# Designing a minibinder for a Marinimicrobia Rieske protein

The target is a Rieske domain-containing protein from a Marinimicrobia bacterium.

Target sequence: MIKVCHVKDLPEKTAKVIMVHETPVAVFNVGGNIFAWDNRCPHRGASLGDGYITDTTVQCKFHLWEFDIKKECAVANETIQLRSYQLEIIKGMIYLKNL

Starting binder: QDVTAADVEALEEGVVRLAGPEERPAMEALVRDVLGQLPARTPARRRITVRRLRENMPENVERIRAQ

The two are predicted to dock like this:
Amino acid sequence: MIKVCHVKDLPEKTAKVIMVHETPVAVFNVGGNIFAWDNRCPHRGASLGDGYITDTTVQCKFHLWEFDIKKECAVANETIQLRSYQLEIIKGMIYLKNL
Amino acid sequence: QDVTAADVEALEEGVVRLAGPEERPAMEALVRDVLGQLPARTPARRRITVRRLRENMPENVERIRAQ
């Protein structure tokens, strides 16, 4: 497992980007839901962790594609899917697992 | 409220104002790509998206220029 940060260090509607080997992974907090995606936007690789975050979407800041948090796909084309990583929270510390 | 023709004109005018000859084709393609996504969104999300494209345009031009 790879340590990310404590939940107290990941504010609502923010992301923390960490390197997993050579892949940037964005870890988001939305409404207390902690989830992790490949940070590279599937469209052209822009940093999703630097995007706009709502209760239901993450929007890439450059090409403004929106991604549905629950469905883990682009709003405009559901066949464009995010690569999701599994997490575990142990005593408030967030870990990436199944790498 | 939805995106208006004036909002679209403002995006196009921003490209003309901010992009030089080397950045303009990529900026025009960016605007076209964003506008092509709008039908899949609610009117409120379209307005927000267009506002963000306009606000981010100087940074987008600089990123293209740096490539």

All structures and binding effects described here are predicted by computer, not measured in a laboratory.

## The helices facing target Phe62, His63 and Leu64

What does R52H + R63H do to the starting binder, the first parent? Binder Arg52 rests against target Tyr52 and Leu64 and hydrogen-bonds to Gln59, while binder Arg63 lies against target Phe62. The design ranks far lower, with no reliable placement on the target. Histidine may be too short to stand in for arginine at one or both sites.

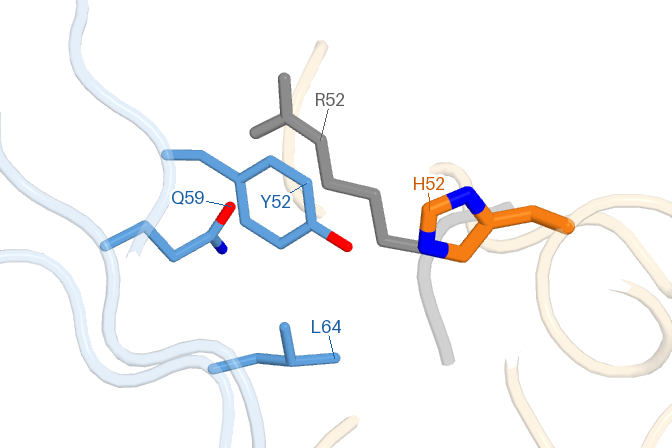
R52H overlaid on the parent's pose near target Tyr52, Gln59 and Leu64, with the old side chain gray, the new one orange and target residues blue. Throughout, dashed lines are the polar contacts of just the one model drawn; some don't hold up in repeat predictions, and the text doesn't count them.

How does V34L + Q37A + R45L fare? Binder Val34 touches target Leu64, Gln37 hydrogen-bonds to the target's His63 backbone and touches its Trp65, and Arg45 bonds to target Gln59 and Glu66. The result is much inferior by the score, and its pose is uncertain. Alanine and leucine cannot form those polar links, a plausible cost.

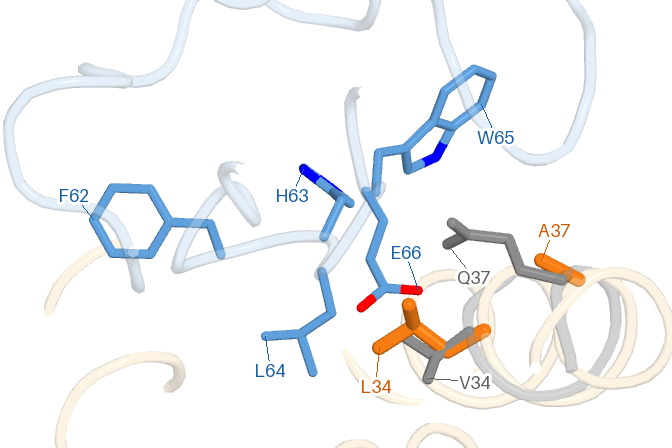
Q37A and V34L overlaid on the parent's pose near target His63, Leu64 and Trp65.

Binder Asp33 hydrogen-bonds to target Trp65, and Val34 and Arg52 flank target Leu64. What follows from D33A + V34I + R52V? It ranks well below the parent and finds no convincing pose. Losing the polar groups at 33 and 52 could explain this.

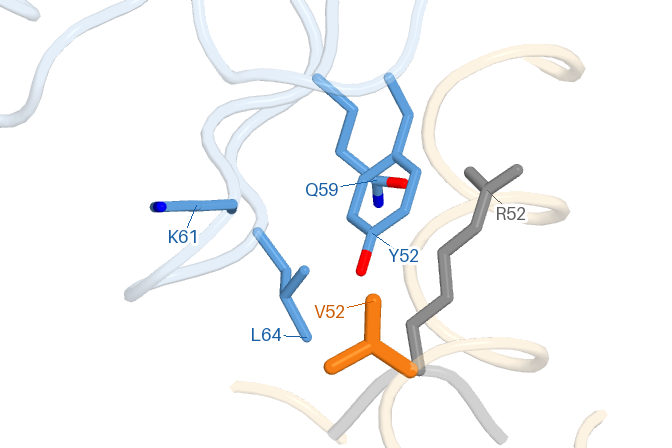
R52V overlaid on the parent's pose near target Tyr52, Gln59 and Leu64.

What about R52Y + N60D, which replaces the arginine beside target Tyr52 and the asparagine against target Phe62? This design ranks much lower, and its position cannot be trusted. A rigid ring may fit poorly where arginine bends, or a negative charge may be unwelcome beside Phe62.

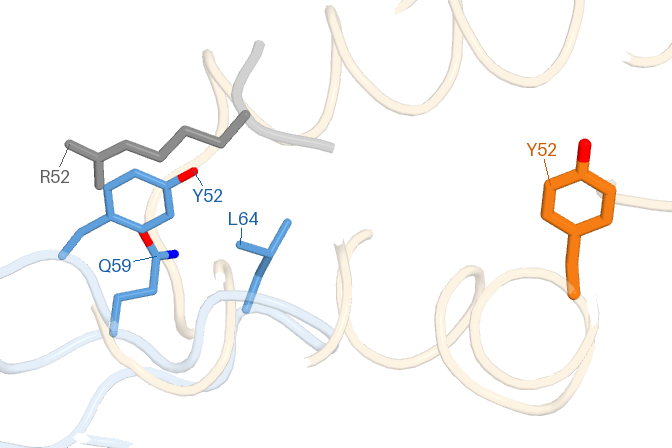
R52Y overlaid on the parent's pose near target Tyr52, Gln59 and Leu64.

Binder Leu53 touches target Leu64, and Arg63 touches target Phe62. Where does L53N + R63M land? By the score it is far inferior, with no dependable pose. Asparagine brings a polar group to a hydrophobic contact, though the methionine could also be responsible.

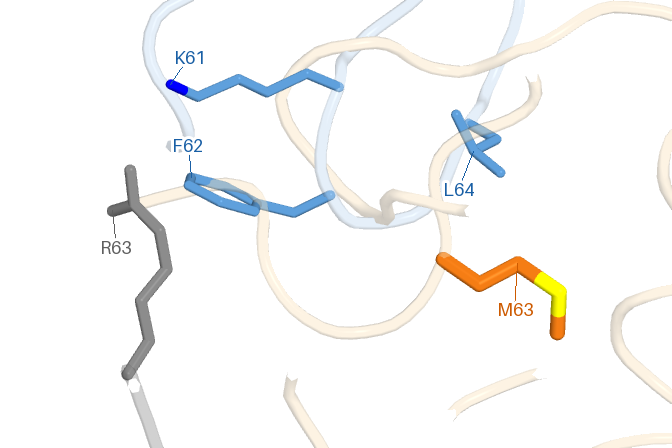
R63M overlaid on the parent's pose near target Lys61, Phe62 and Leu64.

How does L30V + D33Q + N60F compare? The original residues meet target His63, Trp65 and Phe62, respectively. The design ranks far lower and has no well-defined binding mode. Valine may fall short of His63, or phenylalanine may crowd Phe62.

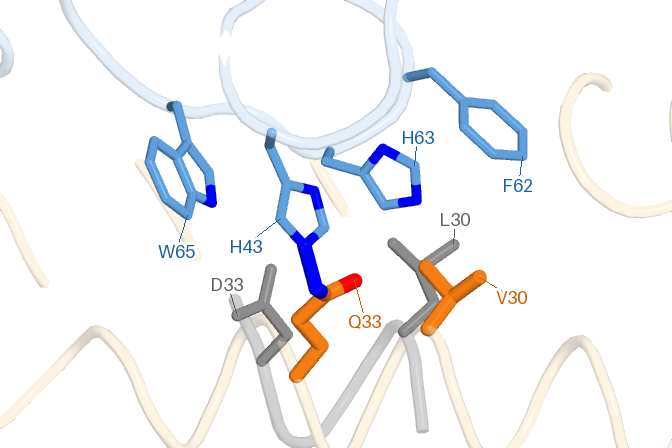
D33Q and L30V near target His43, Phe62, His63 and Trp65.

What happens when L53I + R63N revisits the binder's contacts with target Leu64 and Phe62? It ranks lower, and the pose is again uncertain. Isoleucine branches closer to the backbone than leucine, and asparagine is much shorter than arginine, so either could loosen the packing.

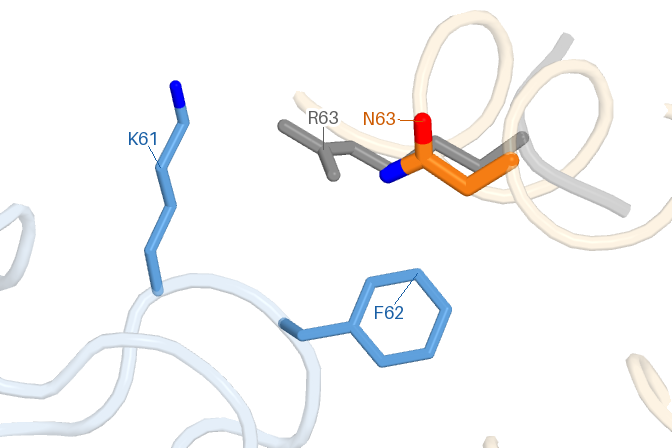
R63N near target Lys61 and Phe62.

## Around the target's Gln59 and Glu66 strands

Binder Thr49, on helix 3, hydrogen-bonds to target Gln59 and touches Leu64. What does T49Y do on its own? The design ranks higher and becomes the parent. Tyr49 still lies against target Leu64 and now hydrogen-bonds to Glu66, probably because its ring can cover the hydrophobic side chain while its hydroxyl reaches the acid.

Other contacts shift too. Binder Val34 gains target His63, and Arg63 bonds to the target's Arg44 backbone. Binder Gln37, Ala40 and Arg41 lose their respective contacts with target Trp65, Ala76 and the Leu64 backbone.

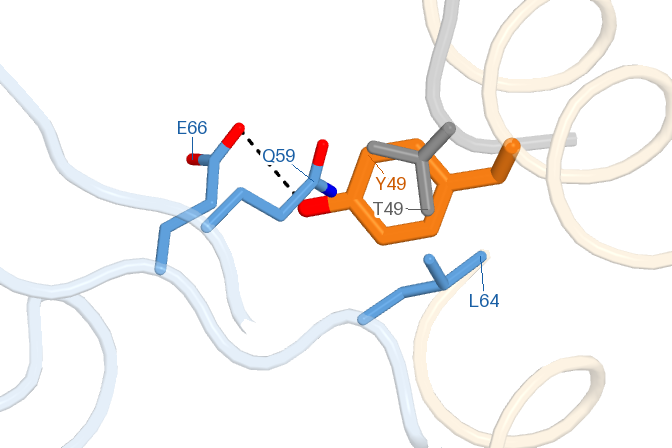
T49Y near target Gln59, Leu64 and Glu66.

In this parent, binder Leu30 touches target Phe62 and His63, Arg52 keeps its earlier partners, and Asn56 hydrogen-bonds to target Tyr52 and the Lys61 backbone. What comes of L30A + R52A + N56V? The design is greatly inferior by the score and cannot be placed reliably. Stripping away both packing surface and hydrogen-bonding groups is the likely cause.

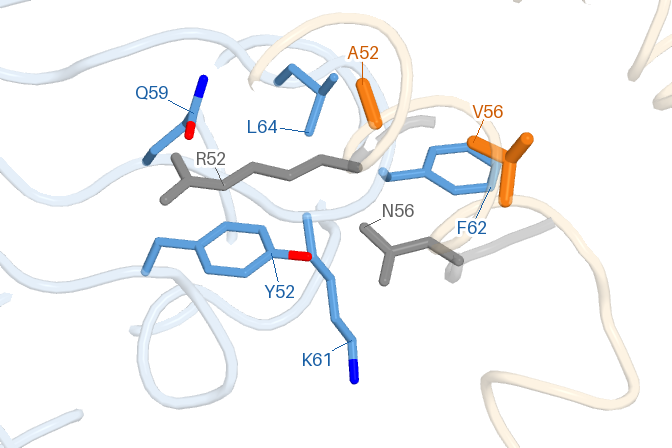
R52A and N56V overlaid on the parent's pose near target Tyr52, Gln59, Lys61 and Leu64.

## The target loops carrying His43 and Phe62

How does E28V + D33E + V50L fare? Binder Asp33 touches target His63 and hydrogen-bonds to Trp65, while Glu28 and Val50 make no lasting target contact. Superior by the score, this design is the new parent. Glu33 keeps the old contacts and adds a hydrogen bond to target His43, while Val28 and Leu50 stay clear of the target. Binder Asn60 gains a bond to the target's Phe62 backbone, and Arg63 loses its bond to the target's Arg44 backbone. Glutamate's extra reach may help, but the other mutations could contribute by steadying the helices.

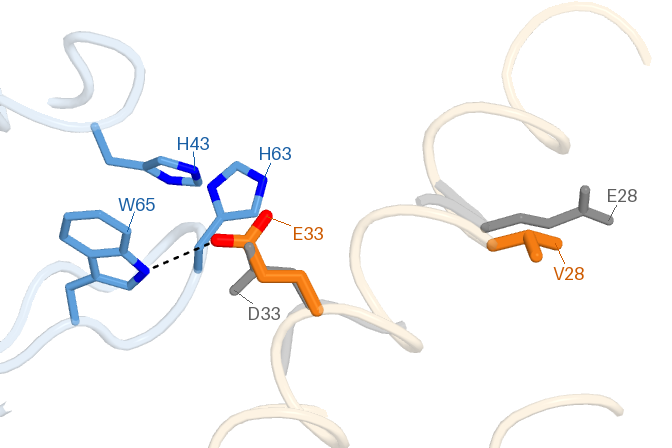
D33E and E28V, with target His43, His63 and Trp65.

Binder Arg45 forms a salt bridge with target Glu66, and Asn60 both touches target Phe62 and bonds to its backbone. What does R45K + N60V change? It ranks far lower. Lys45 keeps the salt bridge and Val60 still touches Phe62, but the backbone hydrogen bond disappears, as does binder Ile64's contact with Phe62. That points toward position 60 without clearing the lysine.

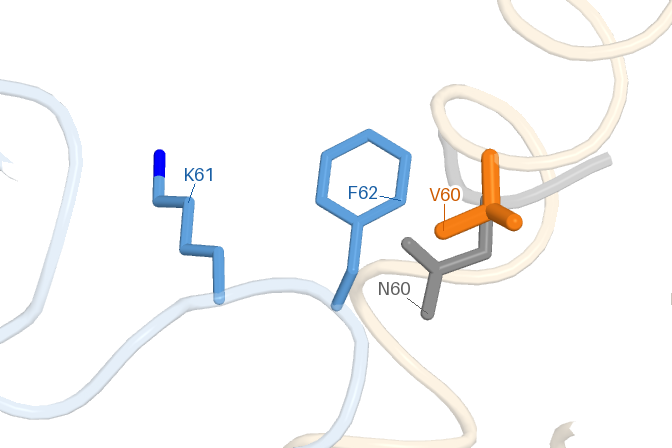
N60V near target Lys61 and Phe62.

Neither binder Glu12 nor Ala26 touches the target consistently, so what is the effect of E12Y + A26E? The design ranks higher and takes over as parent. Tyr12 has no steady partner on the target, and Glu26 only grazes target Arg44 and Phe62. An acid near Arg44 could be favorable, but such faint contacts do not really explain the gain.

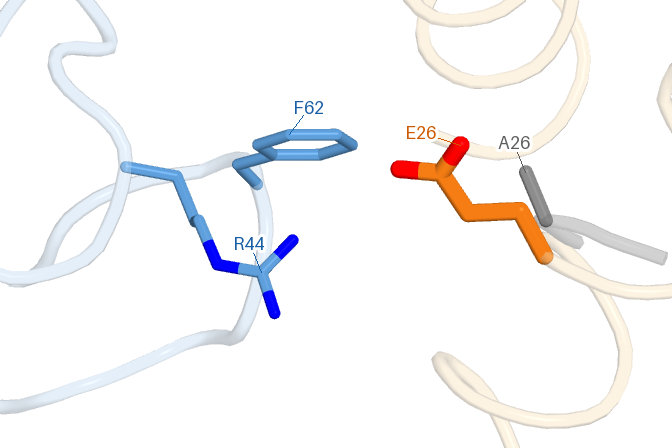
A26E near target Arg44 and Phe62.

Where does E33Q + R45K + Y49I stand? Binder Glu33 meets target His63 and Trp65, Arg45 pairs with target Glu66, and Tyr49, lying on target Leu64, now bonds to both Gln59 and Glu66. By the score the design is much inferior, and no trustworthy pose emerges. Isoleucine cannot supply tyrosine's hydrogen bonds, although the other mutations may also matter.

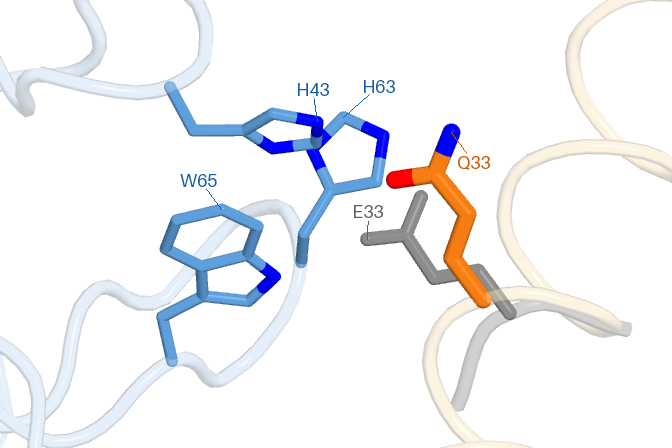
E33Q near target His43, His63 and Trp65.

## The rim from target Tyr52 to His63

Binder Asn56 hydrogen-bonds to target Tyr52 and the Lys61 backbone, and also rests against Lys61. What does one more methylene, N56Q, do? The design ranks far lower. Gln56 keeps the Tyr52 bond and the Lys61 packing but misses the backbone, and binder Leu30 and Ile64 both lose target Phe62. The longer side chain seems to put its amide out of register and disturb the fit nearby.

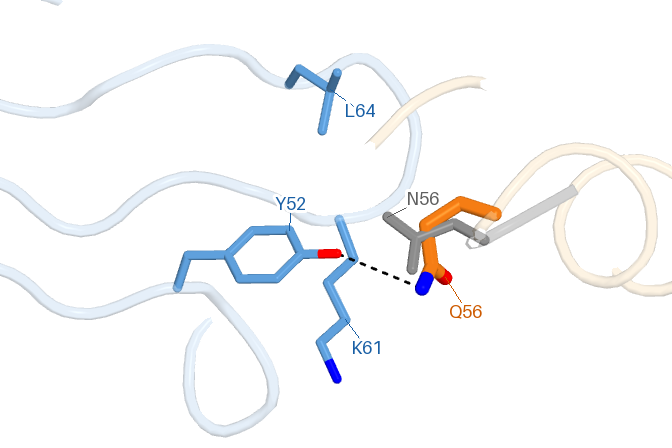
N56Q near target Tyr52, Lys61 and Leu64.

What about L30N + R45V + R63W? Binder Leu30 lies against target Phe62 and His63, Arg45 pairs with target Glu66, and Arg63 touches target Ala46 and Phe62. This combination ranks far below the parent, with its placement unresolved. It gives up a hydrophobic side chain and a salt bridge while adding bulk, any of which could hurt.

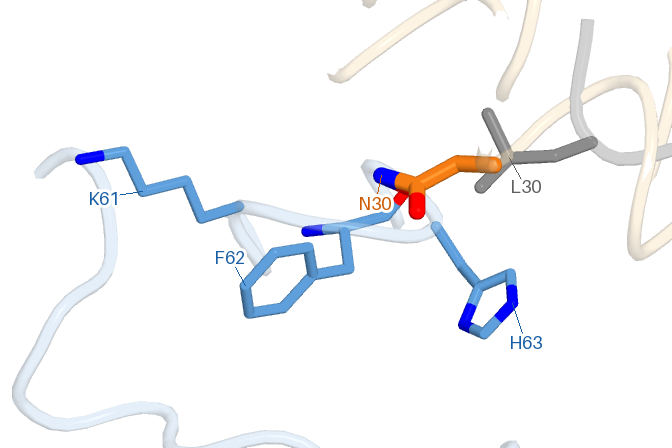
L30N near target Lys61, Phe62 and His63.

How does L30T + R52F + E55Y compare? Binder Leu30 covers target Phe62 and His63, Arg52 spans target Tyr52, Gln59 and Leu64, and Glu55 just brushes target Tyr52. The score marks it as far inferior, and the pose is unreliable. Threonine offers less hydrophobic surface, and phenylalanine cannot hydrogen-bond to Gln59, so either may be costly.

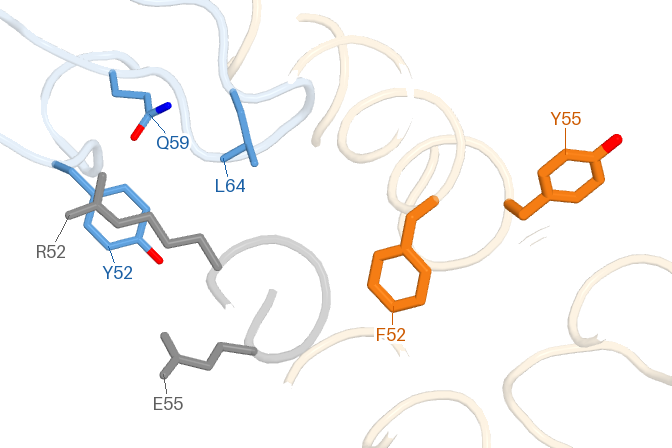
E55Y and R52F overlaid on the parent's pose near target Tyr52, Gln59 and Leu64.

What does R63W do alone, replacing the arginine against target Ala46 and Phe62? It ranks much lower. Trp63 keeps those partners and also reaches target Arg44 and His63, so the contacts do not explain the drop. Perhaps the site prefers a flexible, charged side chain; touching more of the target does not guarantee stronger predicted binding.

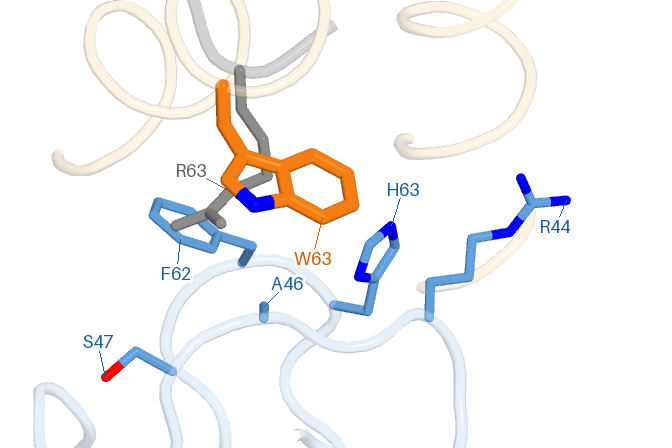
R63W near target Arg44, Ala46, Phe62 and His63.

## Across the target's Gln59 to Glu66 segment

Binder Glu33 bonds to target Trp65, Tyr49 to target Gln59 and Glu66, and Asn60 to the target's Phe62 backbone. What results from E33N + Y49H + N60E? The design ranks far lower and lacks a credible pose. The shorter side chains at 33 and 49 may miss their partners, and glutamate cannot donate a hydrogen bond as asparagine does.

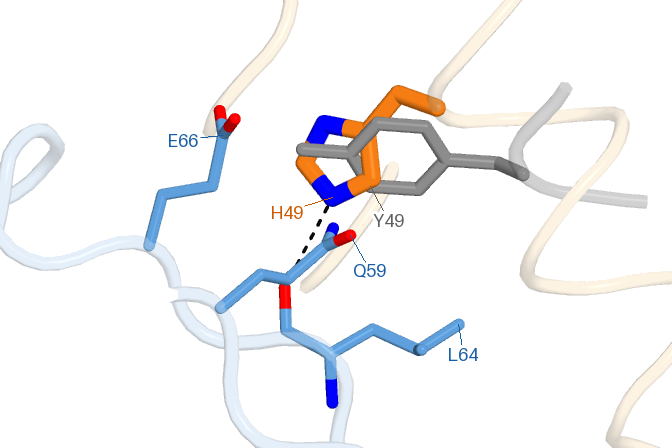
Y49H near target Gln59, Leu64 and Glu66.

How does the conservative pair L30M + V34I fare, given that Leu30 touches target Phe62 and His63 and Val34 touches target His63 and Leu64? It is inferior by the score. Both new residues keep the same partners, so the contacts leave the result unexplained, though a subtle mismatch in shape is possible.

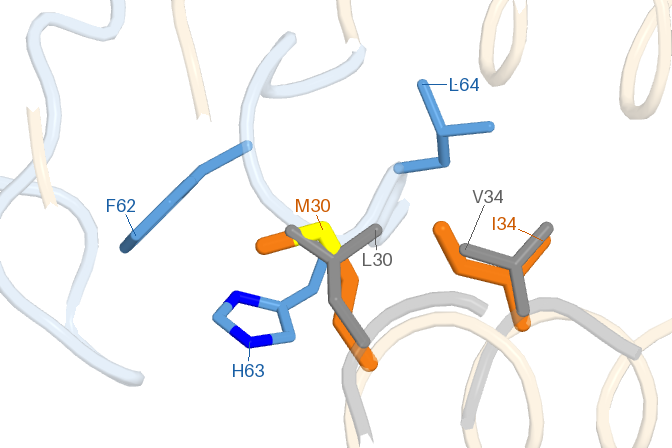
V34I and L30M near target Phe62, His63 and Leu64.

## What this target asks of a binder

The best design carries T49Y, E28V + D33E + V50L and E12Y + A26E. It ranks far higher than the starting binder, and its interface is predicted with confidence.

Final binder: QDVTAADVEALYEGVVRLAGPEERPEMVALVREVLGQLPARTPARRRIYLRRLRENMPENVERIRAQ

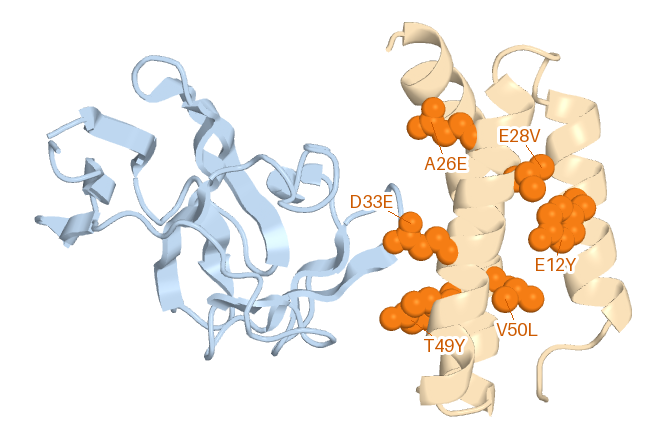
The final complex, with the target pale blue, the binder pale orange and side chains that differ from the start as orange spheres.

The predictions favor two helices gripping target Phe62, His63 and Leu64, with hydrophobic cover from binder Leu30, Val34 and Ile64. Tyrosine is preferred at binder position 49, where it lies on target Leu64 and bonds to Gln59 and Glu66. It is the only gain traced to a single mutation.

Around this core, the favored polar residues have the length to meet specific partners. Binder Glu33 reaches target Trp65, and Arg45 pairs with target Glu66. The amides of binder Gln37, Asn56 and Asn60 bond to the target backbone at His63, Lys61 and Phe62, respectively. Long, flexible arginines suit position 52, across target Tyr52, Gln59 and Leu64, and position 63, against target Ala46 and Phe62.

The predictions argue most directly against glutamine at 56 and tryptophan at 63. Every design that alters binder Leu30, Val34, Arg45, Arg52, Leu53 or Asn60 also ranks lower, but those mutations always come in combinations, so keeping each residue is a precaution rather than a demonstrated requirement.